Nanobody swaps against an ACT domain-containing protein

The target is an ACT domain-containing protein from the PVC group: MGSTLFFLYEDRPGVIGAIGRLLADAHINIEDMRNPHDRETNRSLAILKVNQQVSTEVMERIRTEITARAAFYIKF

The starting binder is a nanobody, numbered sequentially along its chain: QVQLQESGGGLVQAGGSLRLSCAASGRTFSNLLMGWFRQAPGKEREFVATIILGFGTTYYTDSVKGRFTISRDNAKNTVYLQMNSLKPDDTAVYYCAANSNPLFDLTDPDDVDYWGQGTQVTVSS

Here is the predicted structure of the unmutated complex.
């Protein structure tokens, strides 16, 4: 039982670190991650597979902390 | 205020193929995701596929993986769903979907902000 999380953000240093810290604070382990970058828009997409479902509150906290343009997820 | 128009549905025999199209219009197209849901008679609307437009990243529900391919036209606000090896269980109304909220469950129809009117796909045995 897990989730895939997606965060779309303006590319800049520190974002992946913040996501990792906030997930760790919520006791959520990251099992896989990809981070493609779109050079045309200078935006990046963080794609994280985690070992549990993530609450809307945790997702909103991350979205706000990193100023993401969008956050979305798939539950299993 | 995004408008979505599906096309390409129809009747096809099992094993056949169809290609659905969804054209998006409205204000400056800034949606980052477009996708497809489907609804069989008597069932809830279920997620089928999505594409993240700026990245080309795709995700599919397990029952269609390997048979359906979502893609986009770089020159237009249009996404396609190529449906191959169709089965009677794929019979449904297919809806194009788009999100504008900054936080959502990708597979939850209740989190979709914009729907097309739907296009019927019927797969006969």
């Amino acid at each position: 039982m897990g989730s895939t999380l997606f965060f779309l953000y303006e590319d800049r240093p520190g974002v992946i670190g913040a996501i990792g810290r906030l997930l760790a604070d919520a006791h959520i382990n990251i099992e896989d991650m990809r981070n493609p970058h779109d050079r045309e828009t200078n935006r990046s997409l963080a794609i994280l597979k985690v070992n549990q479902q993530v609450s809307t509150e945790v997702m909103e906290r991350i979205r706000t902390e990193i100023t993401a343009r969008a956050a979305f997820y798939i539950k299993f | 205020q995004v408008q979505l128009q599906e096309s390409g549905g129809g009747l096809v025999q099992a094993g056949g193929s169809l290609r659905l199209s969804c054209a998006a219009s409205g204000r400056t197209f800034s949606n980052l995701l477009m996708g497809w849901f489907r609804q069989a008679p008597g069932k809830e609307r279920e997620f089928v596929a999505t594409i993240i437009l700026g990245f080309g990243t795709t995700y599919y529900t397990d029952s269609v993986k390997g048979r359906f391919t979502i893609s986009r036209d770089n020159a237009k606000n249009t996404v396609y769903l190529q449906m191959n090896s169709l089965k009677p269980d794929d019979t449904a109304v297919y809806y194009c979907a788009a999100n504008s909220n900054p936080l959502f469950d990708l597979t939850d129809p209740d989190d979709v902000d914009y729907w097309g009117q739907g296009t019927q796909v019927t797969v006969s045995s």

All structures and binding outcomes here are computer predictions, not measurements.

The first mutant is F55Y in CDR2, where the binder's Phe55 rests among the target's Leu8, Pro36, His37, Asp38, Arg43, Ser44 and Leu45. Should I expect it to leave binding intact, or change it? Change it, for the worse, in the prediction. Tyrosine hydrogen-bonds to the backbone of Arg43 but loses His37 and Ser44. Accommodating the hydroxyl may cost more in fit than the bond repays.

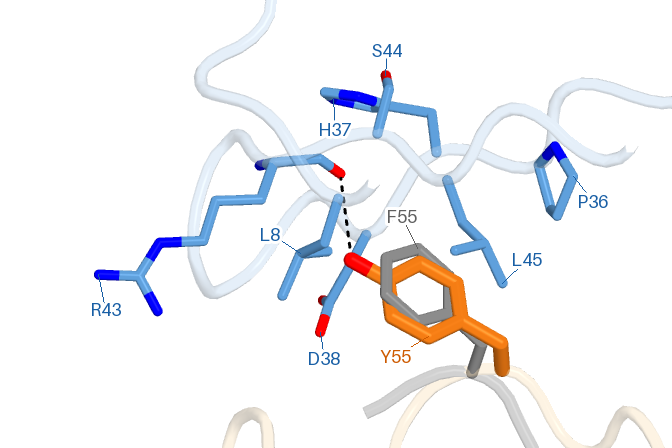
F55Y beside the target's Leu8, Pro36, Arg43 and Leu45, with the old side chain gray, the new one orange and target residues blue. These views use one predicted model apiece and draw its polar contacts as dashes; a bond that most other predictions lack is treated as absent in the text.

In CDR3, the binder's Thr107 touches the target's Ile74. Is the T107F mutant predicted to retain less affinity than the best design so far, still the starting sequence? Yes, it retains less. Phenylalanine reaches only the same Ile74, so the contacts do not explain the decline.

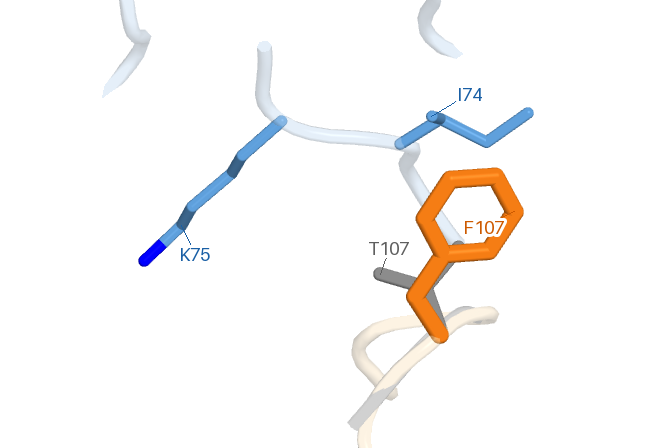
T107F with the target's Ile74 and Lys75.

The binder's Leu106 lies against the target's Ile74 and makes a backbone hydrogen bond with Tyr73, part of a target strand. Is L106S predicted to enhance affinity, reduce it or be neutral? It reduces it. Serine keeps the backbone bond and adds another to Tyr73's backbone, while the binder's Asp105 reaches the target's Lys75. The Ile74 contact goes, however, and polar bonding probably cannot replace that hydrophobic packing.

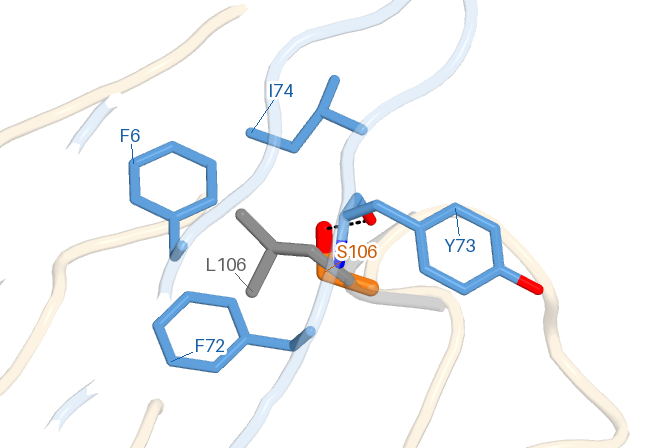
L106S with the target's Phe6, Phe72, Tyr73 and Ile74.

The binder's Asp105 sits against the target's Tyr73. Should I expect D105W to leave binding intact, or change it? Change it, with a large predicted loss. Tryptophan touches and hydrogen-bonds to Tyr73 and also meets the target's Lys75, so lost contacts are not the explanation. Removing a negative charge near that lysine, or adding so much bulk, may be the cost.

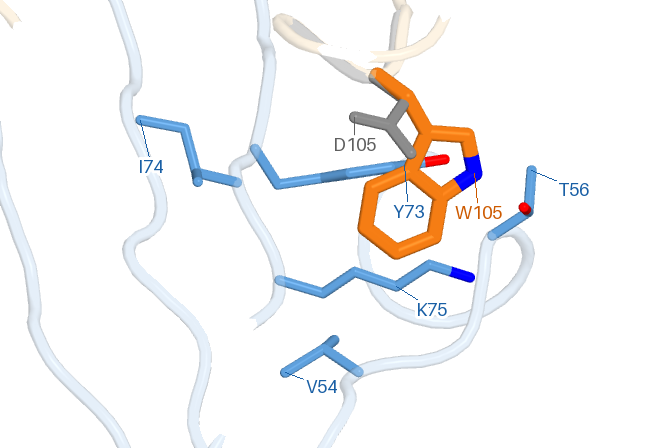
D105W with the target's Tyr73, Ile74 and Lys75.

L106Y replaces the binder leucine that touches the target's Ile74 and bonds to Tyr73 through its backbone. Does this mutant retain less predicted affinity than the best design so far? Yes, far less. The backbone bond survives and the binder's Leu32 gains the target's Phe72, but tyrosine loses Ile74, as serine did. A long, flat ring seems unable to settle where the branched aliphatic chain fits.

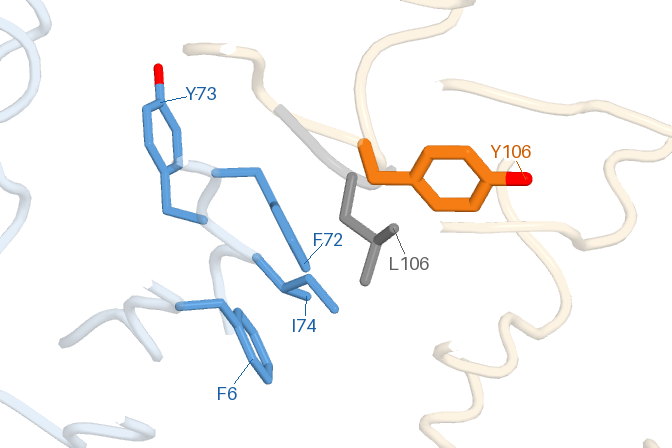
L106Y with the target's Phe6, Phe72, Tyr73 and Ile74.

In CDR1, the binder's Leu33 leans on the target's Phe72. How would you categorise the predicted effect of L33V? Affinity-enhancing, so this mutant becomes the best design so far. Valine touches the same Phe72, leaving no obvious explanation in the contacts. Its shorter side chain may simply fit beside the ring more comfortably.

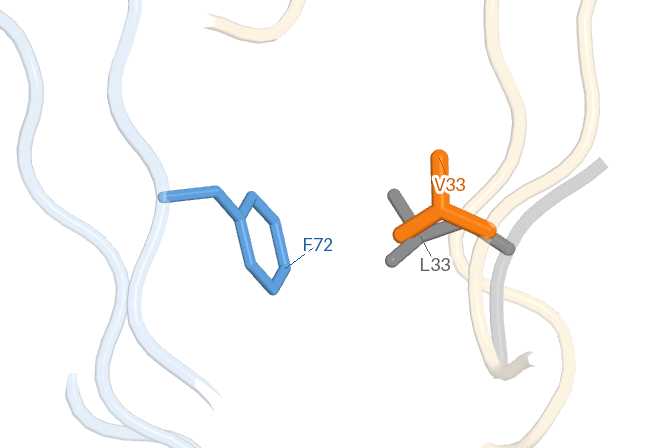
L33V with the target's Phe72.

The binder's Pro102, in CDR3, meets Arg63 on a target helix and forms a backbone hydrogen bond with the target's Ala71. Should I expect P102S to leave binding intact, or change it? Leave it about intact, by the prediction, and proline stays. Serine keeps the backbone bond but gives up Arg63. Elsewhere, the binder's Leu32 gains the target's Ala70 and the binder's Leu103 loses the target's Glu60. The backbone bond may matter more here than the proline ring.

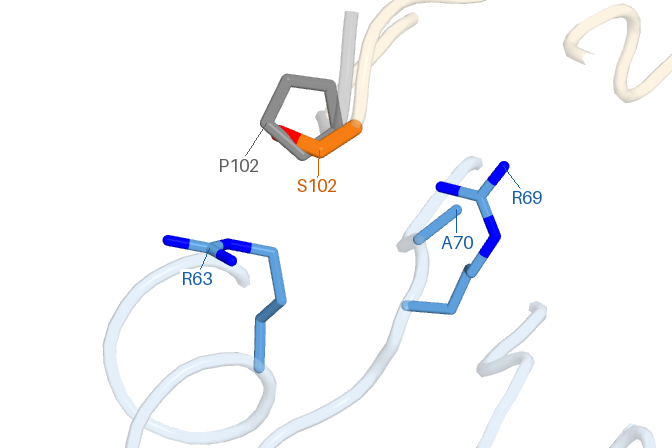
P102S with the target's Arg63, Arg69 and Ala70.

One mutant combines L103K and F104L. The binder's Leu103 touches the target's Met59, Glu60 and Ala71, while its Phe104 lies against the target's Phe72 and makes backbone bonds with Ala71 and Tyr73. Is the pair predicted to retain less affinity than the best design so far? Yes, it retains less. Lys103 only grazes Ala71 and Phe72. Leu104 shifts to the target's Thr56 and Tyr73, keeping the Tyr73 backbone bond but not the one to Ala71. The binder's Pro102 also loses its Ala71 bond and trades Arg63 for Phe72. The loop's pairing with the target strand appears to loosen, though neither swap can be blamed alone.

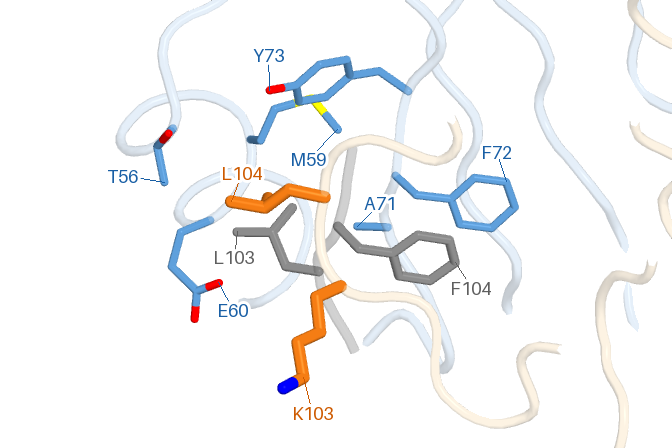
L103K and F104L with the target's Thr56, Met59, Glu60, Ala71, Phe72 and Tyr73.

F55Y returns, now alongside Val33, where the binder's Phe55 contacts the target's Leu8, Pro36, His37, Asp38, Ser44 and Leu45. Which category does the prediction give it: enhancing, reducing or neutral? Affinity-reducing. Tyrosine again bonds to the backbone of the target's Arg43 and loses His37, although it keeps Ser44 this time. The repeat suggests that this site prefers a ring without a hydroxyl.

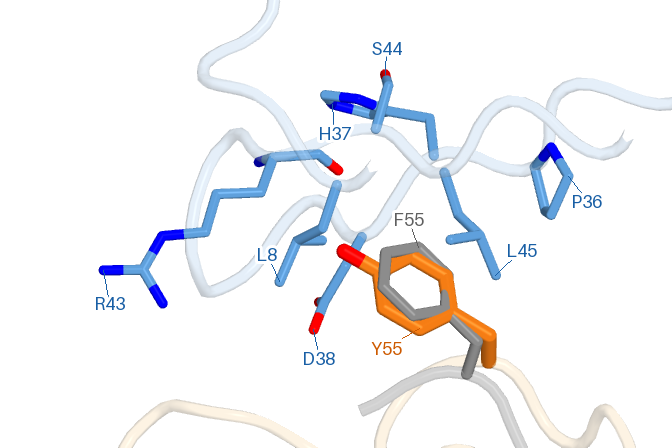
F55Y with the target's Pro36, His37, Arg43, Ser44 and Leu45.

D105Y replaces the binder aspartate that rests on the target's Tyr73. Should I expect binding to stay intact, or change? Change, and much for the worse, according to the model. Like tryptophan, tyrosine touches both Tyr73 and the target's Lys75. The two results suggest that a small acidic residue suits this spot better than a large aromatic one, without separating charge from size.

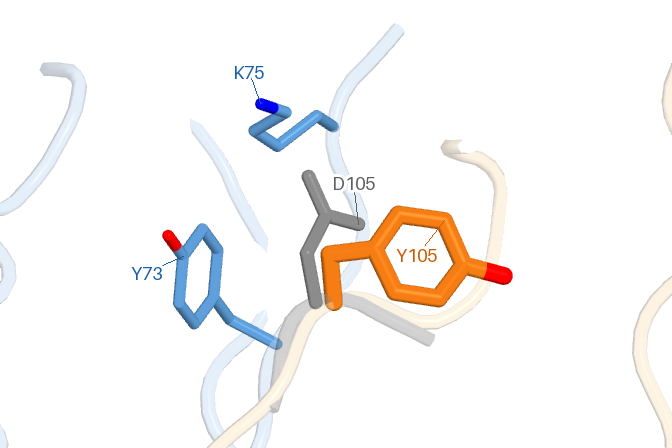
D105Y with the target's Tyr73 and Lys75.

The binder's Gly54, in CDR2, only brushes Asp38 in a target loop. Does G54P retain less predicted affinity than the best design so far? No, it retains about the same, and the swap is not kept. Proline makes fuller contact with Asp38, and the binder's Phe55 picks up the target's Arg43. The loop seems to tolerate a rigid residue, but nonpolar contact with an aspartate probably offers little.

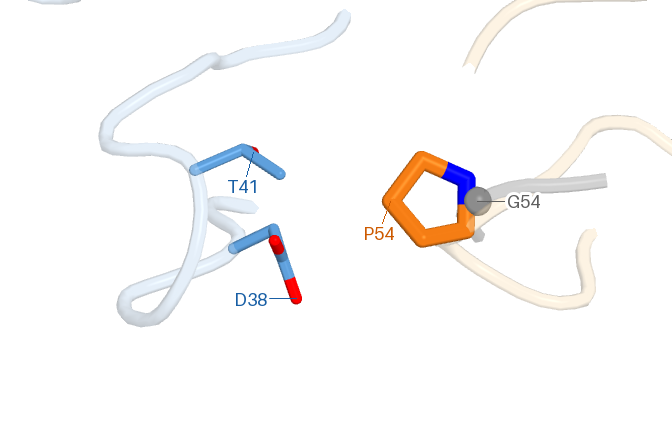
G54P with the target's Asp38 and Thr41.

F55L puts an aliphatic side chain where the binder's ring meets the target's Leu8, Pro36, His37, Asp38, Ser44 and Leu45. How would you categorise its predicted effect? Strongly affinity-reducing. Leucine keeps only His37, Asp38 and Leu45, and the binder's Ile52 loses the target's Phe6. New contacts from the binder's Asn31 and Thr57, to the target's Arg43 and Leu45 respectively, do not compensate. Leucine is probably too small to span the patch.

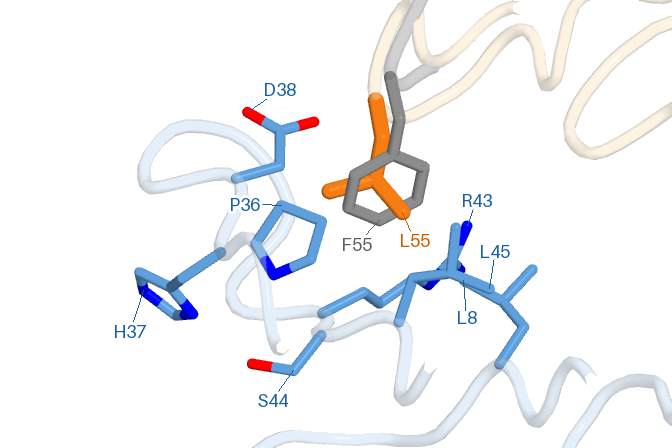
F55L with the target's Leu8, Pro36, His37, Asp38, Ser44 and Leu45.

G54R and L106I come together. The binder's Gly54 skims the target's Asp38, while its Leu106 now touches the target's Phe72 and Ile74 and bonds to the Tyr73 backbone. Should I expect the pair to leave binding intact, or change it? Change it, for the better, in the prediction, and both swaps are carried forward. Arg54 forms salt bridges with the target's Asp38 and Glu40, and Ile106 keeps leucine's contacts. Charge pairing with the acidic loop is a plausible reason, but this mutant cannot divide the credit between the swaps.

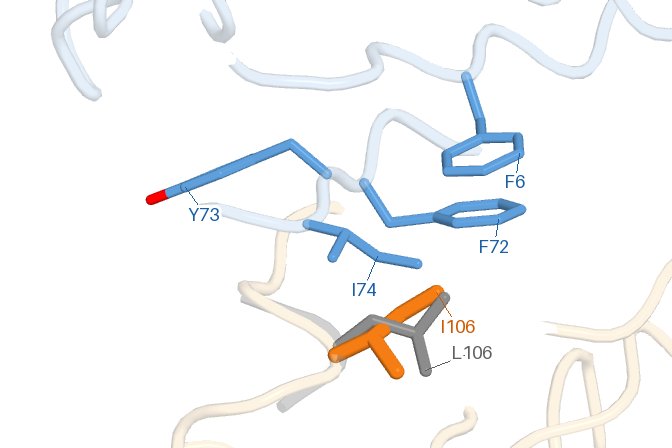
L106I with the target's Phe6, Phe72, Tyr73 and Ile74.

I106V shortens the binder isoleucine that lies against the target's Phe72 and Ile74 and bonds to the Tyr73 backbone. Is it predicted to retain less affinity than the best design so far? No, it retains about the same, and Ile106 stays. Valine preserves those interactions and also touches Tyr73. Unlike serine and tyrosine, it reaches Ile74, which fits a preference for branched aliphatic side chains.

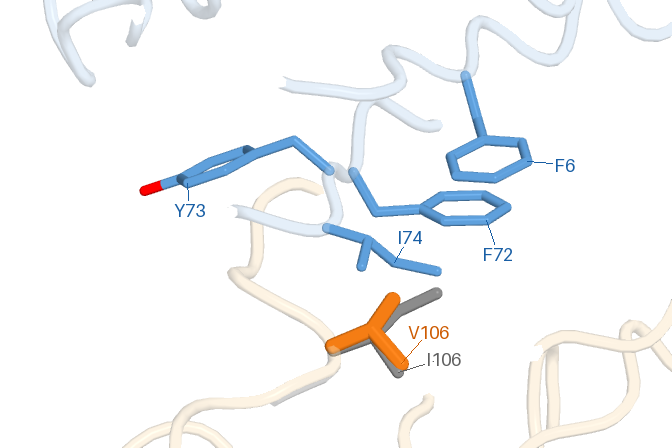
I106V with the target's Phe6, Phe72, Tyr73 and Ile74.

The binder's Arg54 pairs with the target's Asp38 and Glu40. Is R54L predicted to be affinity-enhancing, affinity-reducing or affinity-neutral? Affinity-reducing. Leucine touches Asp38 and the target's Arg43 but cannot form salt bridges. Together with proline's neutral result against glycine, this suggests that positive charge serves this site better than nonpolar contact does.

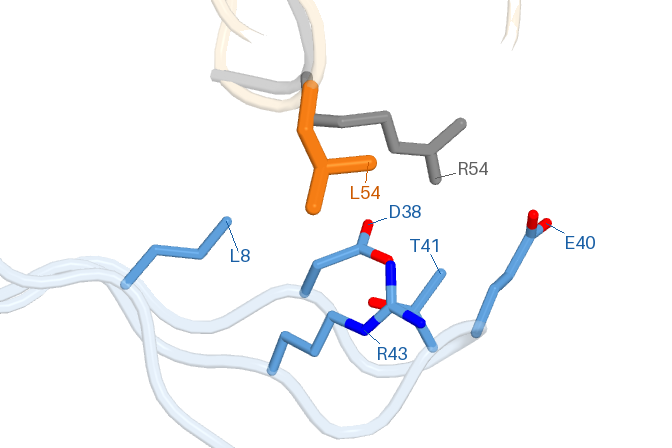
R54L with the target's Asp38, Glu40 and Arg43.

In CDR1, the binder's Leu32 has only glancing contact with the target's Leu8 and Ala70. Should I expect L32I to leave binding intact, or change it? Change it, for the better, by the prediction, making this the best design so far. Isoleucine nestles against the target's Leu8, Arg69 and Phe72. The binder's Ser30 and Ser100 gain backbone hydrogen bonds to Arg69, and its Asp105 forms a salt bridge with the target's Lys75. Branching closer to the backbone may seat CDR1 more snugly and help CDR3 settle too.

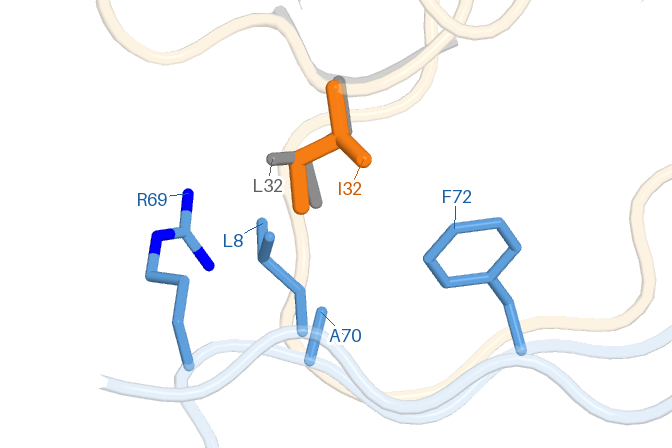
L32I with the target's Leu8, Arg69, Ala70 and Phe72.

F55W and Y59V both alter CDR2. The binder's Phe55 covers the target's Leu8, Pro36, His37, Asp38, Ser44 and Leu45, and its Tyr59 touches the target's Phe6 and Ile74. Does this mutant retain less predicted affinity than the best design so far? Yes, it retains less. Trp55 trades His37 for the target's Arg43, Val59 loses Phe6, and the salt bridge from the binder's Asp105 to the target's Lys75 disappears. An oversized ring at 55 or thinner packing at 59 could be responsible, since neither swap is tested alone.

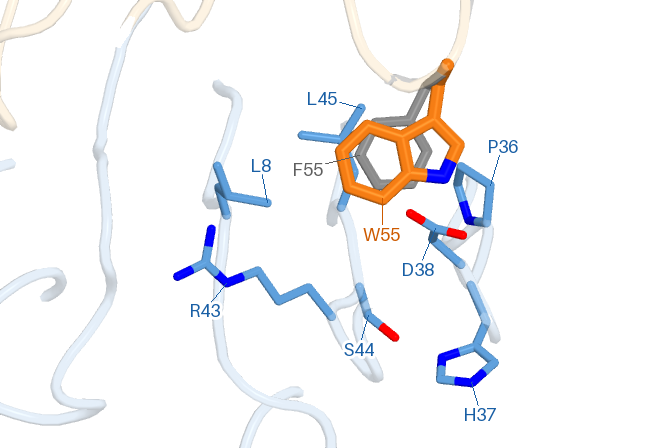
F55W with the target's Leu8, Pro36, His37, Arg43 and Leu45.

The best design overall carries L32I, L33V, G54R and L106I. Its modelled interface is confident, and it is predicted to bind far better than the start.

Its sequence is: QVQLQESGGGLVQAGGSLRLSCAASGRTFSNIVMGWFRQAPGKEREFVATIILRFGTTYYTDSVKGRFTISRDNAKNTVYLQMNSLKPDDTAVYYCAANSNPLFDITDPDDVDYWGQGTQVTVSS

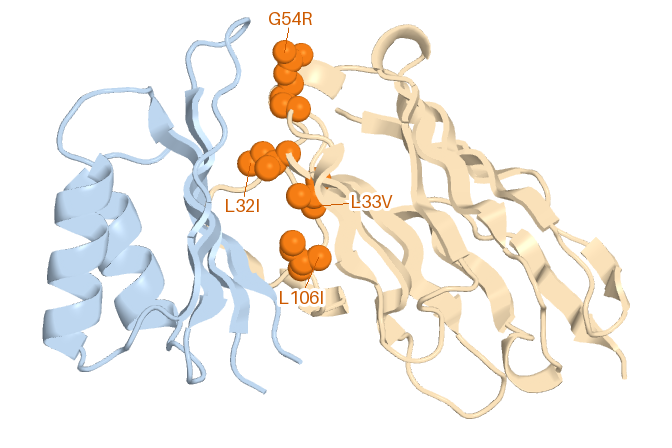
The whole final complex, with the target pale blue, the binder pale orange and the side chains that differ from the start as orange spheres.

What does this target want from a binder? The predictions favor a CDR3 whose backbone, at positions 102, 104 and 106, pairs with the target strand at Ala71 and Tyr73. Binder position 106 needs a branched aliphatic side chain that reaches the target's Ile74, and 105 does best as aspartate beside the target's Lys75. Leu103 and Phe104 are worth keeping together, while 102 accepts proline or serine. In CDR1, compact Ile32 and Val33 suit the surface around the target's Phe72. In CDR2, the favored residues are Phe55 across the target's Leu8, Pro36, His37 and Leu45, and Arg54 facing the target's Asp38 and Glu40. The binder's Ile52 and Tyr59 add hydrophobic contact around the target's Phe6, though neither is varied alone.

The predictions argue against large aromatics at binder positions 105 to 107, serine at 106, leucine at 54, and tyrosine or leucine at 55. Above all, they disfavor giving up well-fitted hydrophobic packing for an extra hydrogen bond.